# Side-chain changes in a nanobody directed at a Collinsella PRD domain

The target is a PRD domain-containing protein from Collinsella, and the sequence used here may represent just one of its domains.

Target sequence: MFSALELKSRCDAAADASEEELAEYEAVSKRYEQLALPHMDDQSDLMFSNHVFCLIRRIGSGEYVDEMPEEFFSEVSRPARDGAYDLLSNLFAAHGEEPNSTEVLMLATHLEVAMQLTK

Starting nanobody (VHH): QVQLVESGGGLVQAGDSLRLSCAASGRTFGTAIMGWFRQALGKEREFVAVIHIYVDIIYYTDSVKGRFTISRDNAKNTVYLQMNSLKPEDTAVYYCARTDRLLIRNLRDPDEYDYWGQGTQVTVSS

The predicted pose of the binder on its target:
């Protein structure tokens, strides 16, 4: 994942990010490294990093994405689902929440696509 | 059934810009992968760009990175391809493609897409 500095310079959504939002993003970015999740190419990493930042903003506002039928995610692998859950668990816990299932599956989709493109 | 209608093709000079549009009828915009493919005379249909409508994933083929931009307008059920700094090598019929699947094995493989437009000709003269 991008560092918080790279995110702010490369992602328009993050241009006006608060110090708190950047600190939460940096914590997720460090957890990505700690979990030894796959290396992403620059294009995949930009999309993934931007998605995580937008999620942090949604958590802060309480405006989660609309729930999607679980069948839409039927092709997302168990390792990608588990990796996304583990990556996001501390972020949601810091807000007193369990990981939102649709948000976990959306991030797992990003991770799955990035893994397929690197093979 | 989904119908795709492309527009915006034409004859231009090298260095010019064009914007292609692909209007989709039918399903909700948030459940689809849509993309652009192109086919030059005597060649196989090749991947240009894709947008994953729901999960904000975008990819480009290497030869168009930095020159082409894929985008969407959910209110109009339309996907765009902004083509800048056009080269003679960009001359092709451009096809819009769609699948309702959230994840596919190979975003670059035309066989992964269920719906296709009629195509629009882009010709770039030197």
């Amino acid at each position: 994942m991008f560092s918080a500095l790279e995110l702010k310079s490369r992602c328009d959504a993050a241009a006006d990010a608060s110090e708190e939002e950047l600190a939460e993003y940096e914590a997720v970015s460090k957890r990505y490294e700690q979990l030894a999740l796959p290396h992403m190419d620059d294009q995949s990493d930009l999309m993934f990093s931007n998605h995580v930042f937008c999620l942090i903003r949604r958590i802060g506002s309480g405006e989660y994405v609309d729930e999607m039928p679980e069948e839409f995610f039927s092709e997302v692998s168990r390792p990608a689902r588990d990796g996304a859950y583990d990556l996001l668990s501390n972020l949601f816990a810091a807000h007193g929440e369990e990981p939102n299932s649709t948000e976990v599956l959306m991030l797992a989709t990003h991770l799955e696509v990035a893994m397929q493109l690197t093979k | 059934q989904v119908q795709l209608v492309e527009s915006g093709g034409g004859l231009v000079q090298a260095g010019d810009s064009l914007r292609l549009s692909c209007a989709a009828s039918g399903r909700t915009f948030g459940t689809a992968i849509m993309g652009w493919f192109r086919q030059a005379l005597g060649k196989e249909r090749e991947f240009v760009a894709v947008i994953h409508i729901y999960v904000d994933i975008i990819y480009y083929t290497d030869s168009v990175k930095g020159r082409f931009t894929i985008s969407r307008d959910n209110a109009k059920n339309t996907v765009y391809l902004q083509m800048n700094s056009l080269k003679p090598e960009d001359t092709a019929v451009y096809y819009c493609a769609r699948t309702d699947r959230l994840l596919i094995r190979n975003l670059r493989d035309p066989d992964e897409y269920d719906y296709w437009g009629q195509g629009t000709q882009v010709t770039v003269s030197s």

The site is mostly helical, with contributions from loops. At the outset, the binder's CDR2 lies against target M68, M106, H110 and V113 and extends to Q43, S44 and L117, while CDR3 meets target F72, F73, E75, V76 and E112. Residues are numbered sequentially along each chain, without an antibody numbering scheme.

All structures and changes in binding come from a computer model's assessment of predicted interfaces, and none is measured. Each variant is made from, and compared with, the best design so far, called the working design.

## L102D

Binder L102, in CDR3, rests against the target's F72 and F73. With aspartate in its place, the variant is a poorer predicted binder and is set aside. The model cannot place it on the target with confidence, plausibly because a short, charged side chain is ill suited to an aromatic surface next to the acidic target E75.

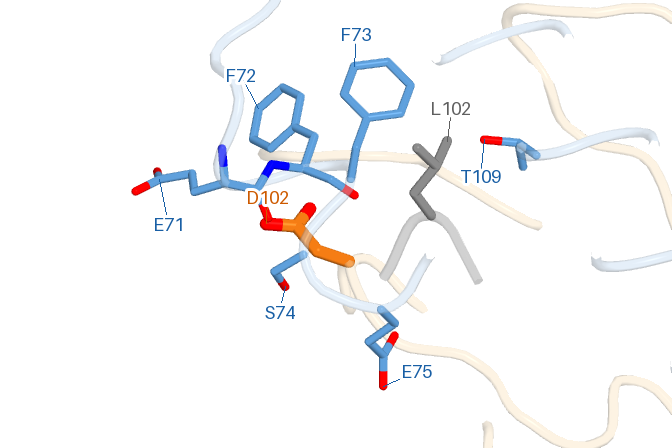
L102D laid onto the earlier design's pose near target F72, F73 and E75, with the old side chain gray, the new one orange and target residues blue. Throughout, dashed lines are the polar contacts of just the one model drawn; the text goes by what most predictions agree on, which may be fewer bonds.

## L103I

The neighboring binder residue, L103, touches target E75, V76 and E112. Changing it to isoleucine comes out ahead in the prediction, and this variant becomes the working design. I103 still contacts V76 and E112, and its backbone now hydrogen-bonds to E75. In CDR2, binder I57 and Y59 gain contact with target M47. Branching close to the backbone may help hold CDR3 in a favorable shape.

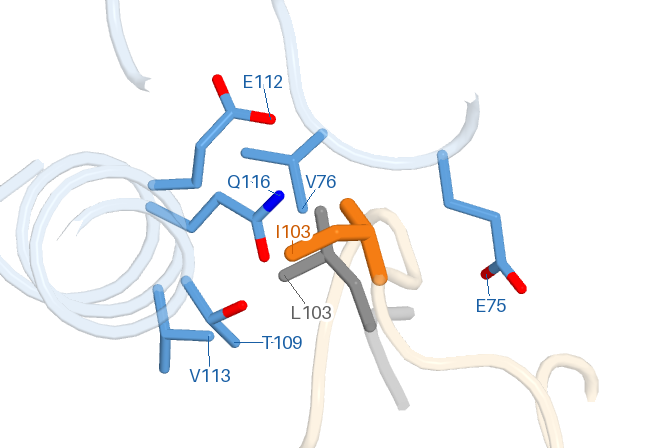
L103I beside target E75, V76 and E112.

## I103V

Valine shortens binder I103, which bonds through its backbone to target E75 and lies against V76 and E112. The prediction is essentially level, so isoleucine stays. V103 keeps the side-chain contacts but lacks the hydrogen bond. This suggests that a branched hydrophobic residue matters more here than that particular bond.

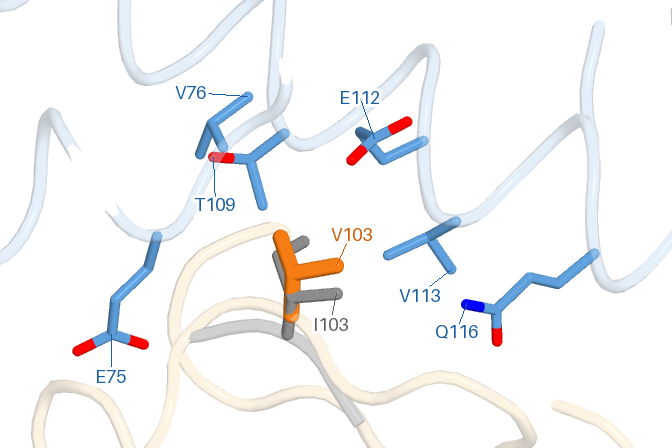
I103V with target E75, V76 and E112.

## Y54R

In the working design, CDR2 residue Y54 leans on target M68, L105 and M106. The arginine variant is a better predicted binder and is carried forward. R54 stays against M68 and hydrogen-bonds to the backbone of target D66, as tyrosine does in the starting design. Binder L102 also reaches M68. Arginine probably suits the position because its long stem can lie along methionine while its tip reaches a backbone carbonyl.

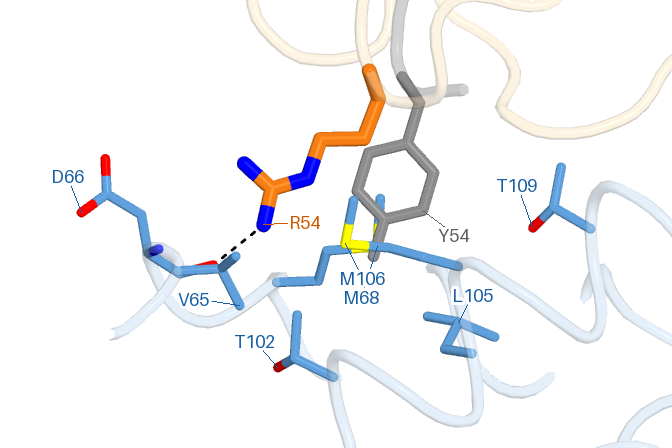
Y54R among target D66, M68, L105 and M106.

## R54T + I58D + R105L

Binder R54 engages target D66 and M68, the backbone of binder I58 bonds to target Q43, and binder R105 only grazes target Q116. Changed together, they leave the variant far behind in the prediction, and it is dropped. No reliable binding arrangement emerges. Losing arginine's reach at 54 or adding a charge at 58 could contribute, but the effects cannot be separated.

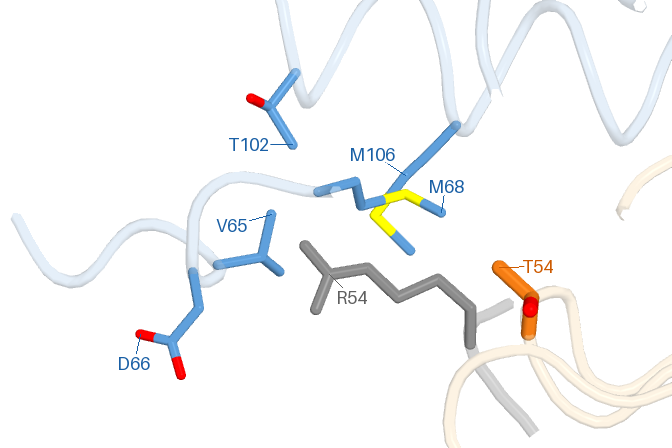
R54T, one of this variant's changes, near target D66 and M68.

## L102S

Binder L102 now sits among target M68, F72, L105 and T109, with its backbone bonded to E75. Serine makes a poorer predicted binder, so leucine remains. S102 hydrogen-bonds to E75 and to the backbones of F72 and E75, but the nonpolar contacts disappear, and binder R54 loses its bond to target D66. As with aspartate, a polar group appears unable to replace leucine's coverage of this hydrophobic patch.

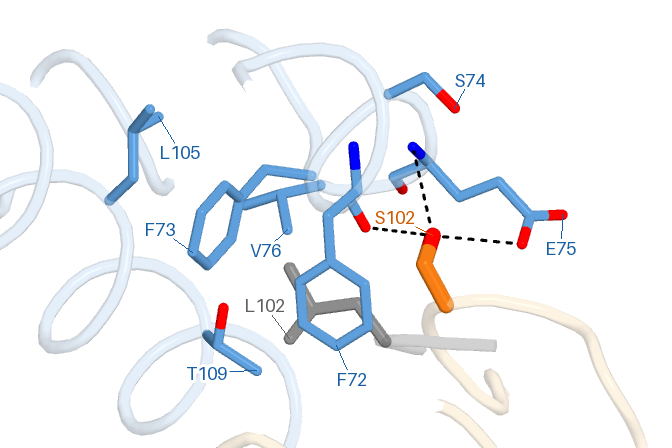
L102S near target F72, E75, L105 and T109.

## V55E + Y59N + R105Y

In CDR2, V55 fits against target M106, T109 and H110, bonding to H110 through its backbone. Binder Y59 touches target Q43, M47 and L117 and hydrogen-bonds to S44, while binder R105 brushes Q116. The combination comes out behind in the prediction and is not kept.

The nanobody shifts, bringing E55 to target H51, R58 and M106, N59 to L46 and M47, and Y105 to V113, Q116 and L117. Binder I57 leaves target H110 and V113, and binder T31 leaves F72. The displacement may explain the loss, although no single change can be blamed.

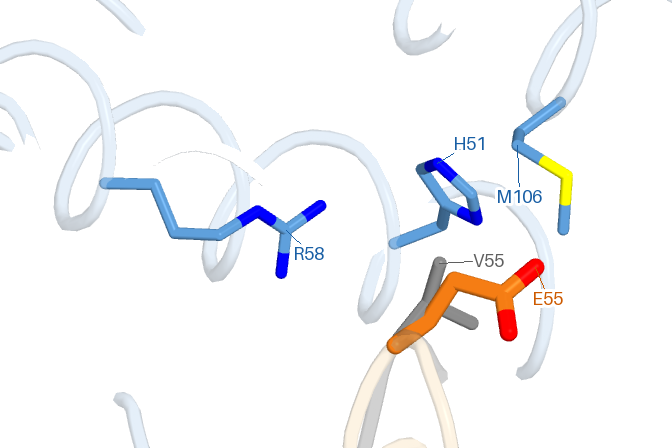
V55E with target H51, R58 and M106, the old binder laid onto the new pose.

## V55I

Isoleucine adds a single carbon to binder V55, which nestles against target M106, T109 and H110. The result is a much poorer predicted binder, and valine is retained. In a shifted pose, I55 touches target V65 and M106, while binder L102 loses M68 and F72 and binder Y59 loses L117. There seems to be little spare room at 55, so even a conservative enlargement can disturb distant contacts.

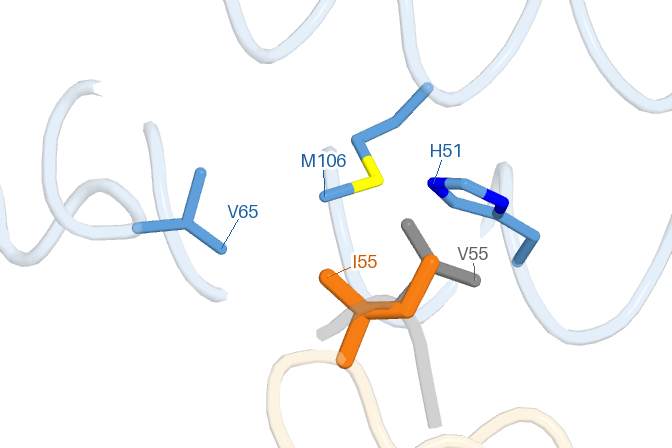
V55I near target V65 and M106, the old binder laid onto the new pose.

## I58T

Binder I58 contacts the target through a backbone hydrogen bond to Q43. Threonine comes out neither ahead nor behind in the prediction, and the working design stands. T58 has no persistent target contact, and binder L102 trades target M68 for M106. Neither this side chain nor the backbone bond appears to contribute much.

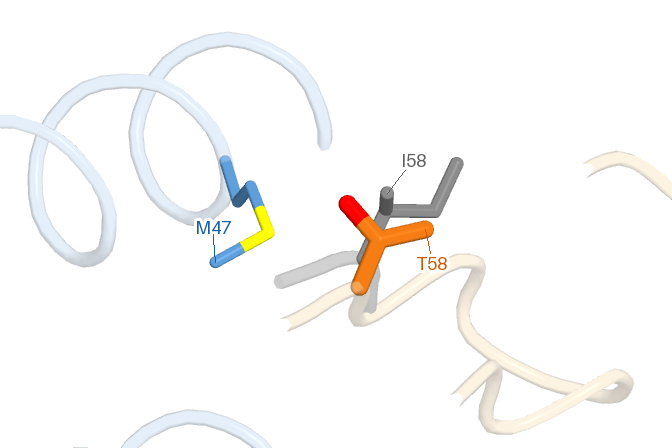
I58T with target M47.

## Y59A

Alanine removes the ring of binder Y59, which spans target Q43, M47 and L117 and hydrogen-bonds to S44. This variant falls far behind in the prediction and is discarded. Its position on the target becomes uncertain. A methyl group is probably too small to support this end of the interface, though the change does not reveal which of tyrosine's contacts matters.

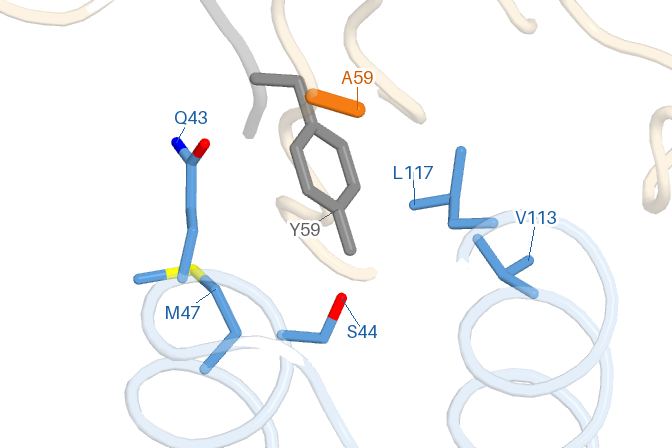
Y59A near target Q43, S44, M47 and L117.

## V55R

Here a long, positive side chain replaces binder V55 at its contact with target M106, T109 and H110. The variant is a poorer predicted binder and goes no further. R55 hydrogen-bonds to target T109 and, through its backbone, to H51, while binder D56 forms a salt bridge with target R58. The pose moves, however, parting binder I57 from V113 and Y59 from L117. The new polar interactions apparently do not repay the lost hydrophobic ones.

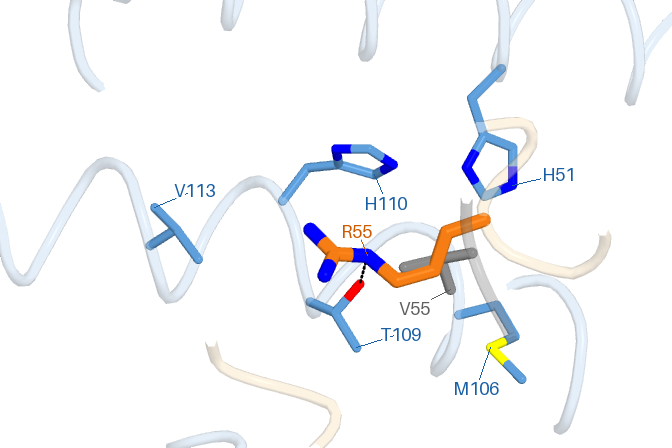
V55R among target H51, M106, T109 and H110.

## V55T

Threonine puts a hydroxyl in place of one methyl group of binder V55, the residue against target M106, T109 and H110. The prediction shows no clear difference, so valine stays. The pose nevertheless shifts: T55 touches target V65 and bonds through its backbone to target R58. Binder I57 exchanges target M47, H110 and V113 for H51 and C54. A valine-sized residue may allow a comparable alternative fit, so movement alone need not be costly.

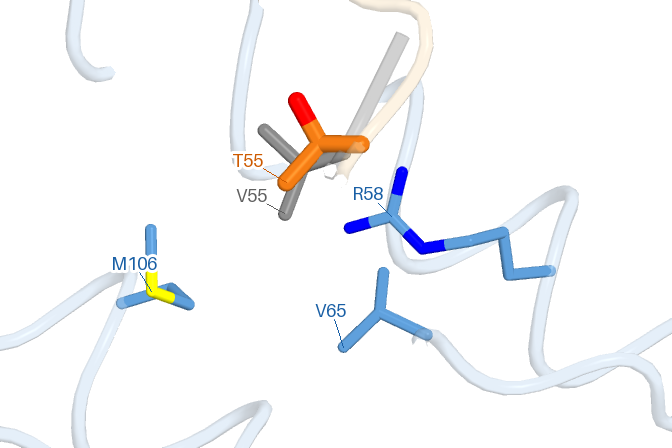
V55T with target R58, V65 and M106, the old binder laid onto the new pose.

## V55Y

Tyrosine brings an aromatic ring to the place where binder V55 meets target M106, T109 and H110. It comes out far behind in the prediction and is rejected. Y55 lies against target H51, R58, V65 and M106 in a displaced pose, and binder I57 loses M47, H110 and V113. Every larger residue tried at 55 fares worse than valine, which points to a size limit, although the penalty does not simply grow with size.

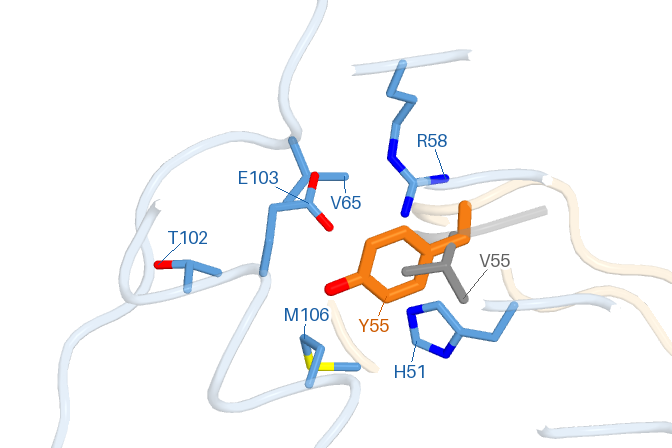
V55Y among target H51, R58, V65 and M106, the old binder laid onto the new pose.

## D100L

CDR3 residue D100 makes only glancing contact with target F72. Leucine gives a poorer predicted binder, and aspartate is kept. L100 gets no better purchase on F72, while binder T31 loses that residue and binder V55 loses target T109 and its bond to H110. The local contacts do not explain the outcome; aspartate may help shape the loop.

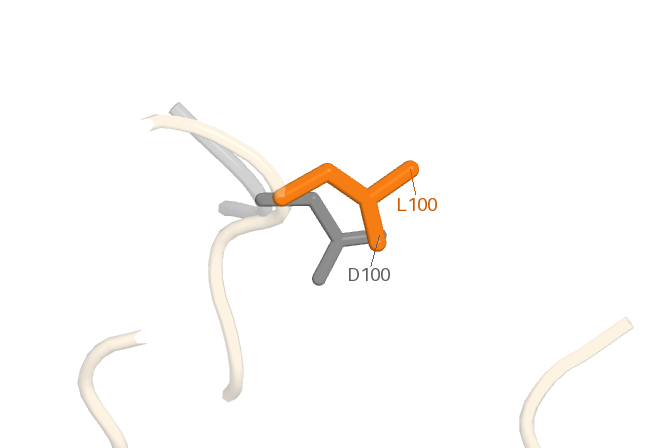
D100L, with no target residue close enough to be drawn.

## H52L

Binder H52, in CDR2, scarcely reaches target T109. With leucine here, the variant is a much better predicted binder and becomes the working design. L52 settles against target V113, and binder Y59 gains hydrogen bonds to target D41 and the backbone of L117. Binder I58 gives up its bond to Q43. A nonpolar side chain probably matches the surface around V113 better than histidine, and the adjustment at Y59 may add to the gain.

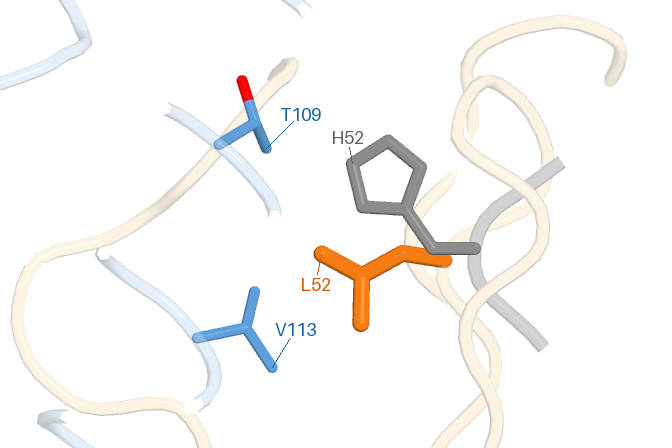
H52L beside target T109 and V113.

## F29D + Y59V + R105H

Binder F29, in CDR1, has no lasting target contact. Binder Y59 now touches target D41, Q43 and L117, with hydrogen bonds to D41 and the L117 backbone, and binder R105 bonds through its backbone to target Q116. Together the changes come out ahead in the prediction, and all are carried forward.

D29 remains off the interface, V59 keeps only the L117 contact, and H105 preserves the bond to Q116. Binder I57 gains target T109, while L52 loses V113. These contacts do not explain the gain, and no individual change can be credited. Tyrosine at 59 is, however, dispensable in this setting, perhaps because valine is large enough to reach L117.

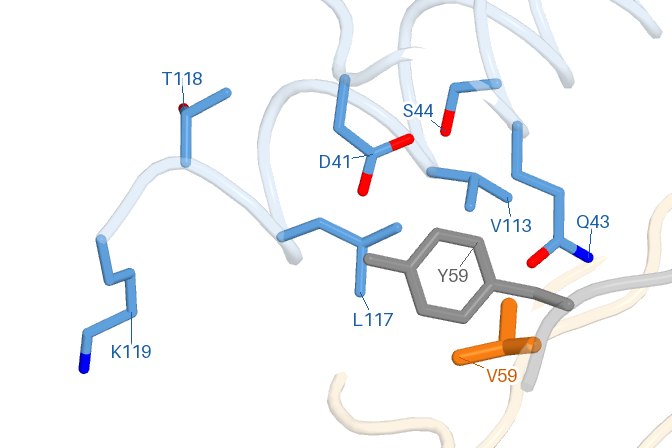
Y59V, one of this variant's changes, near target D41, Q43 and L117.

## I103E

Binder I103 lies against target E75, V76 and E112, with a backbone bond to E75. Glutamate yields a much poorer predicted binder, so isoleucine remains. The model finds no trustworthy pose. A negative charge between the target's glutamates is likely to be repelled, and it also offers V76 a less suitable partner.

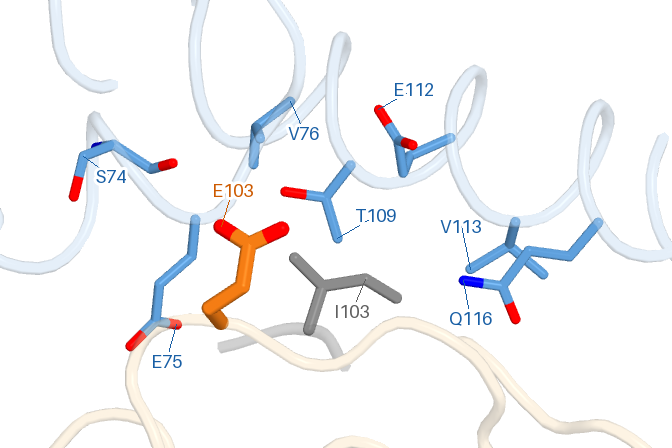
I103E laid onto the earlier design's pose, near target E75, V76 and E112.

## R54I

Binder R54 runs along target M68 and M106 and hydrogen-bonds to the backbone of D66. The isoleucine variant comes out behind in the prediction and is not adopted. I54 retains only M68. Hydrophobic contact alone seems insufficient here, as isoleucine has neither arginine's length nor its hydrogen-bonding tip.

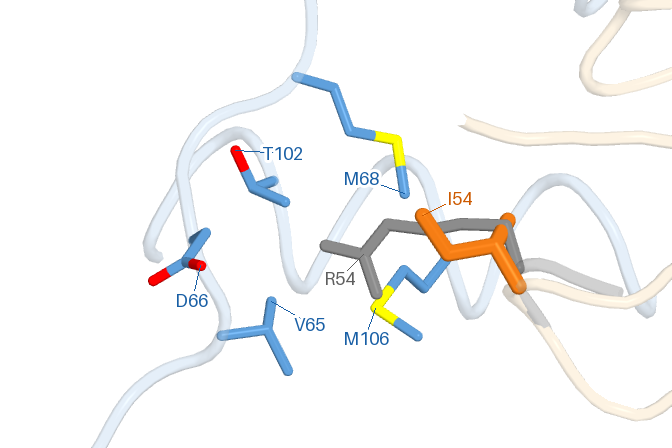
R54I with target D66, M68 and M106.

## The resulting design

The best design overall carries F29D + H52L + Y54R + Y59V + L103I + R105H. It is a far better predicted binder than the starting nanobody, and its interface is modelled with confidence.

Final sequence: QVQLVESGGGLVQAGDSLRLSCAASGRTDGTAIMGWFRQALGKEREFVAVILIRVDIIVYTDSVKGRFTISRDNAKNTVYLQMNSLKPEDTAVYYCARTDRLIIHNLRDPDEYDYWGQGTQVTVSS

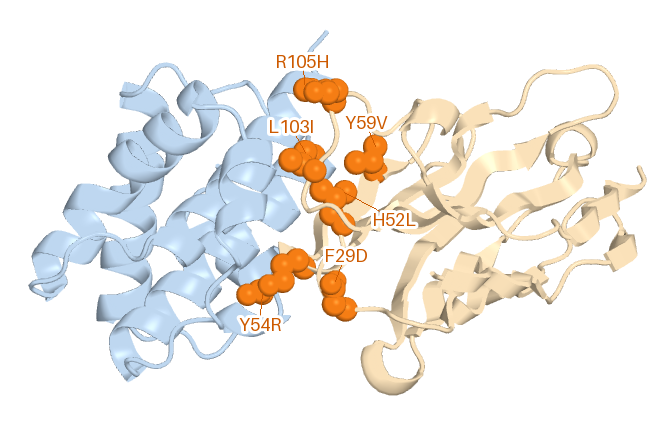
The whole final complex, with the target pale blue, the binder pale orange and side chains that differ from the start as orange spheres.

## What the target asks of a binder

The predictions favor an interface carried by hydrophobic residues in CDR2 and CDR3. In CDR3, they favor leucine at 102 against target M68, F72, L105 and T109, and isoleucine or valine at 103 against target V76 and E112. Backbone hydrogen bonds from these positions to target E75, and from binder 104, 105 and 107 to target Q116, accompany the side-chain contacts.

In CDR2, the preferred residue at 54 is arginine, long enough to follow target M68 and bond to the D66 backbone. Position 55 calls for something valine-sized, beside I57 on the target surface formed by T109, H110 and V113. Leucine at 52 gives the largest predicted gain, although its direct contact with V113 does not persist. Position 59 appears to need enough bulk to reach target L117, supplied by tyrosine or, with the accompanying changes, valine.

The predictions disfavor small polar or acidic residues at 102, a negative charge at 103, enlargement at 55, alanine at 59, isoleucine at 54 and leucine at 100. Across these variants, new hydrogen bonds or salt bridges seldom make up for displaced hydrophobic contacts.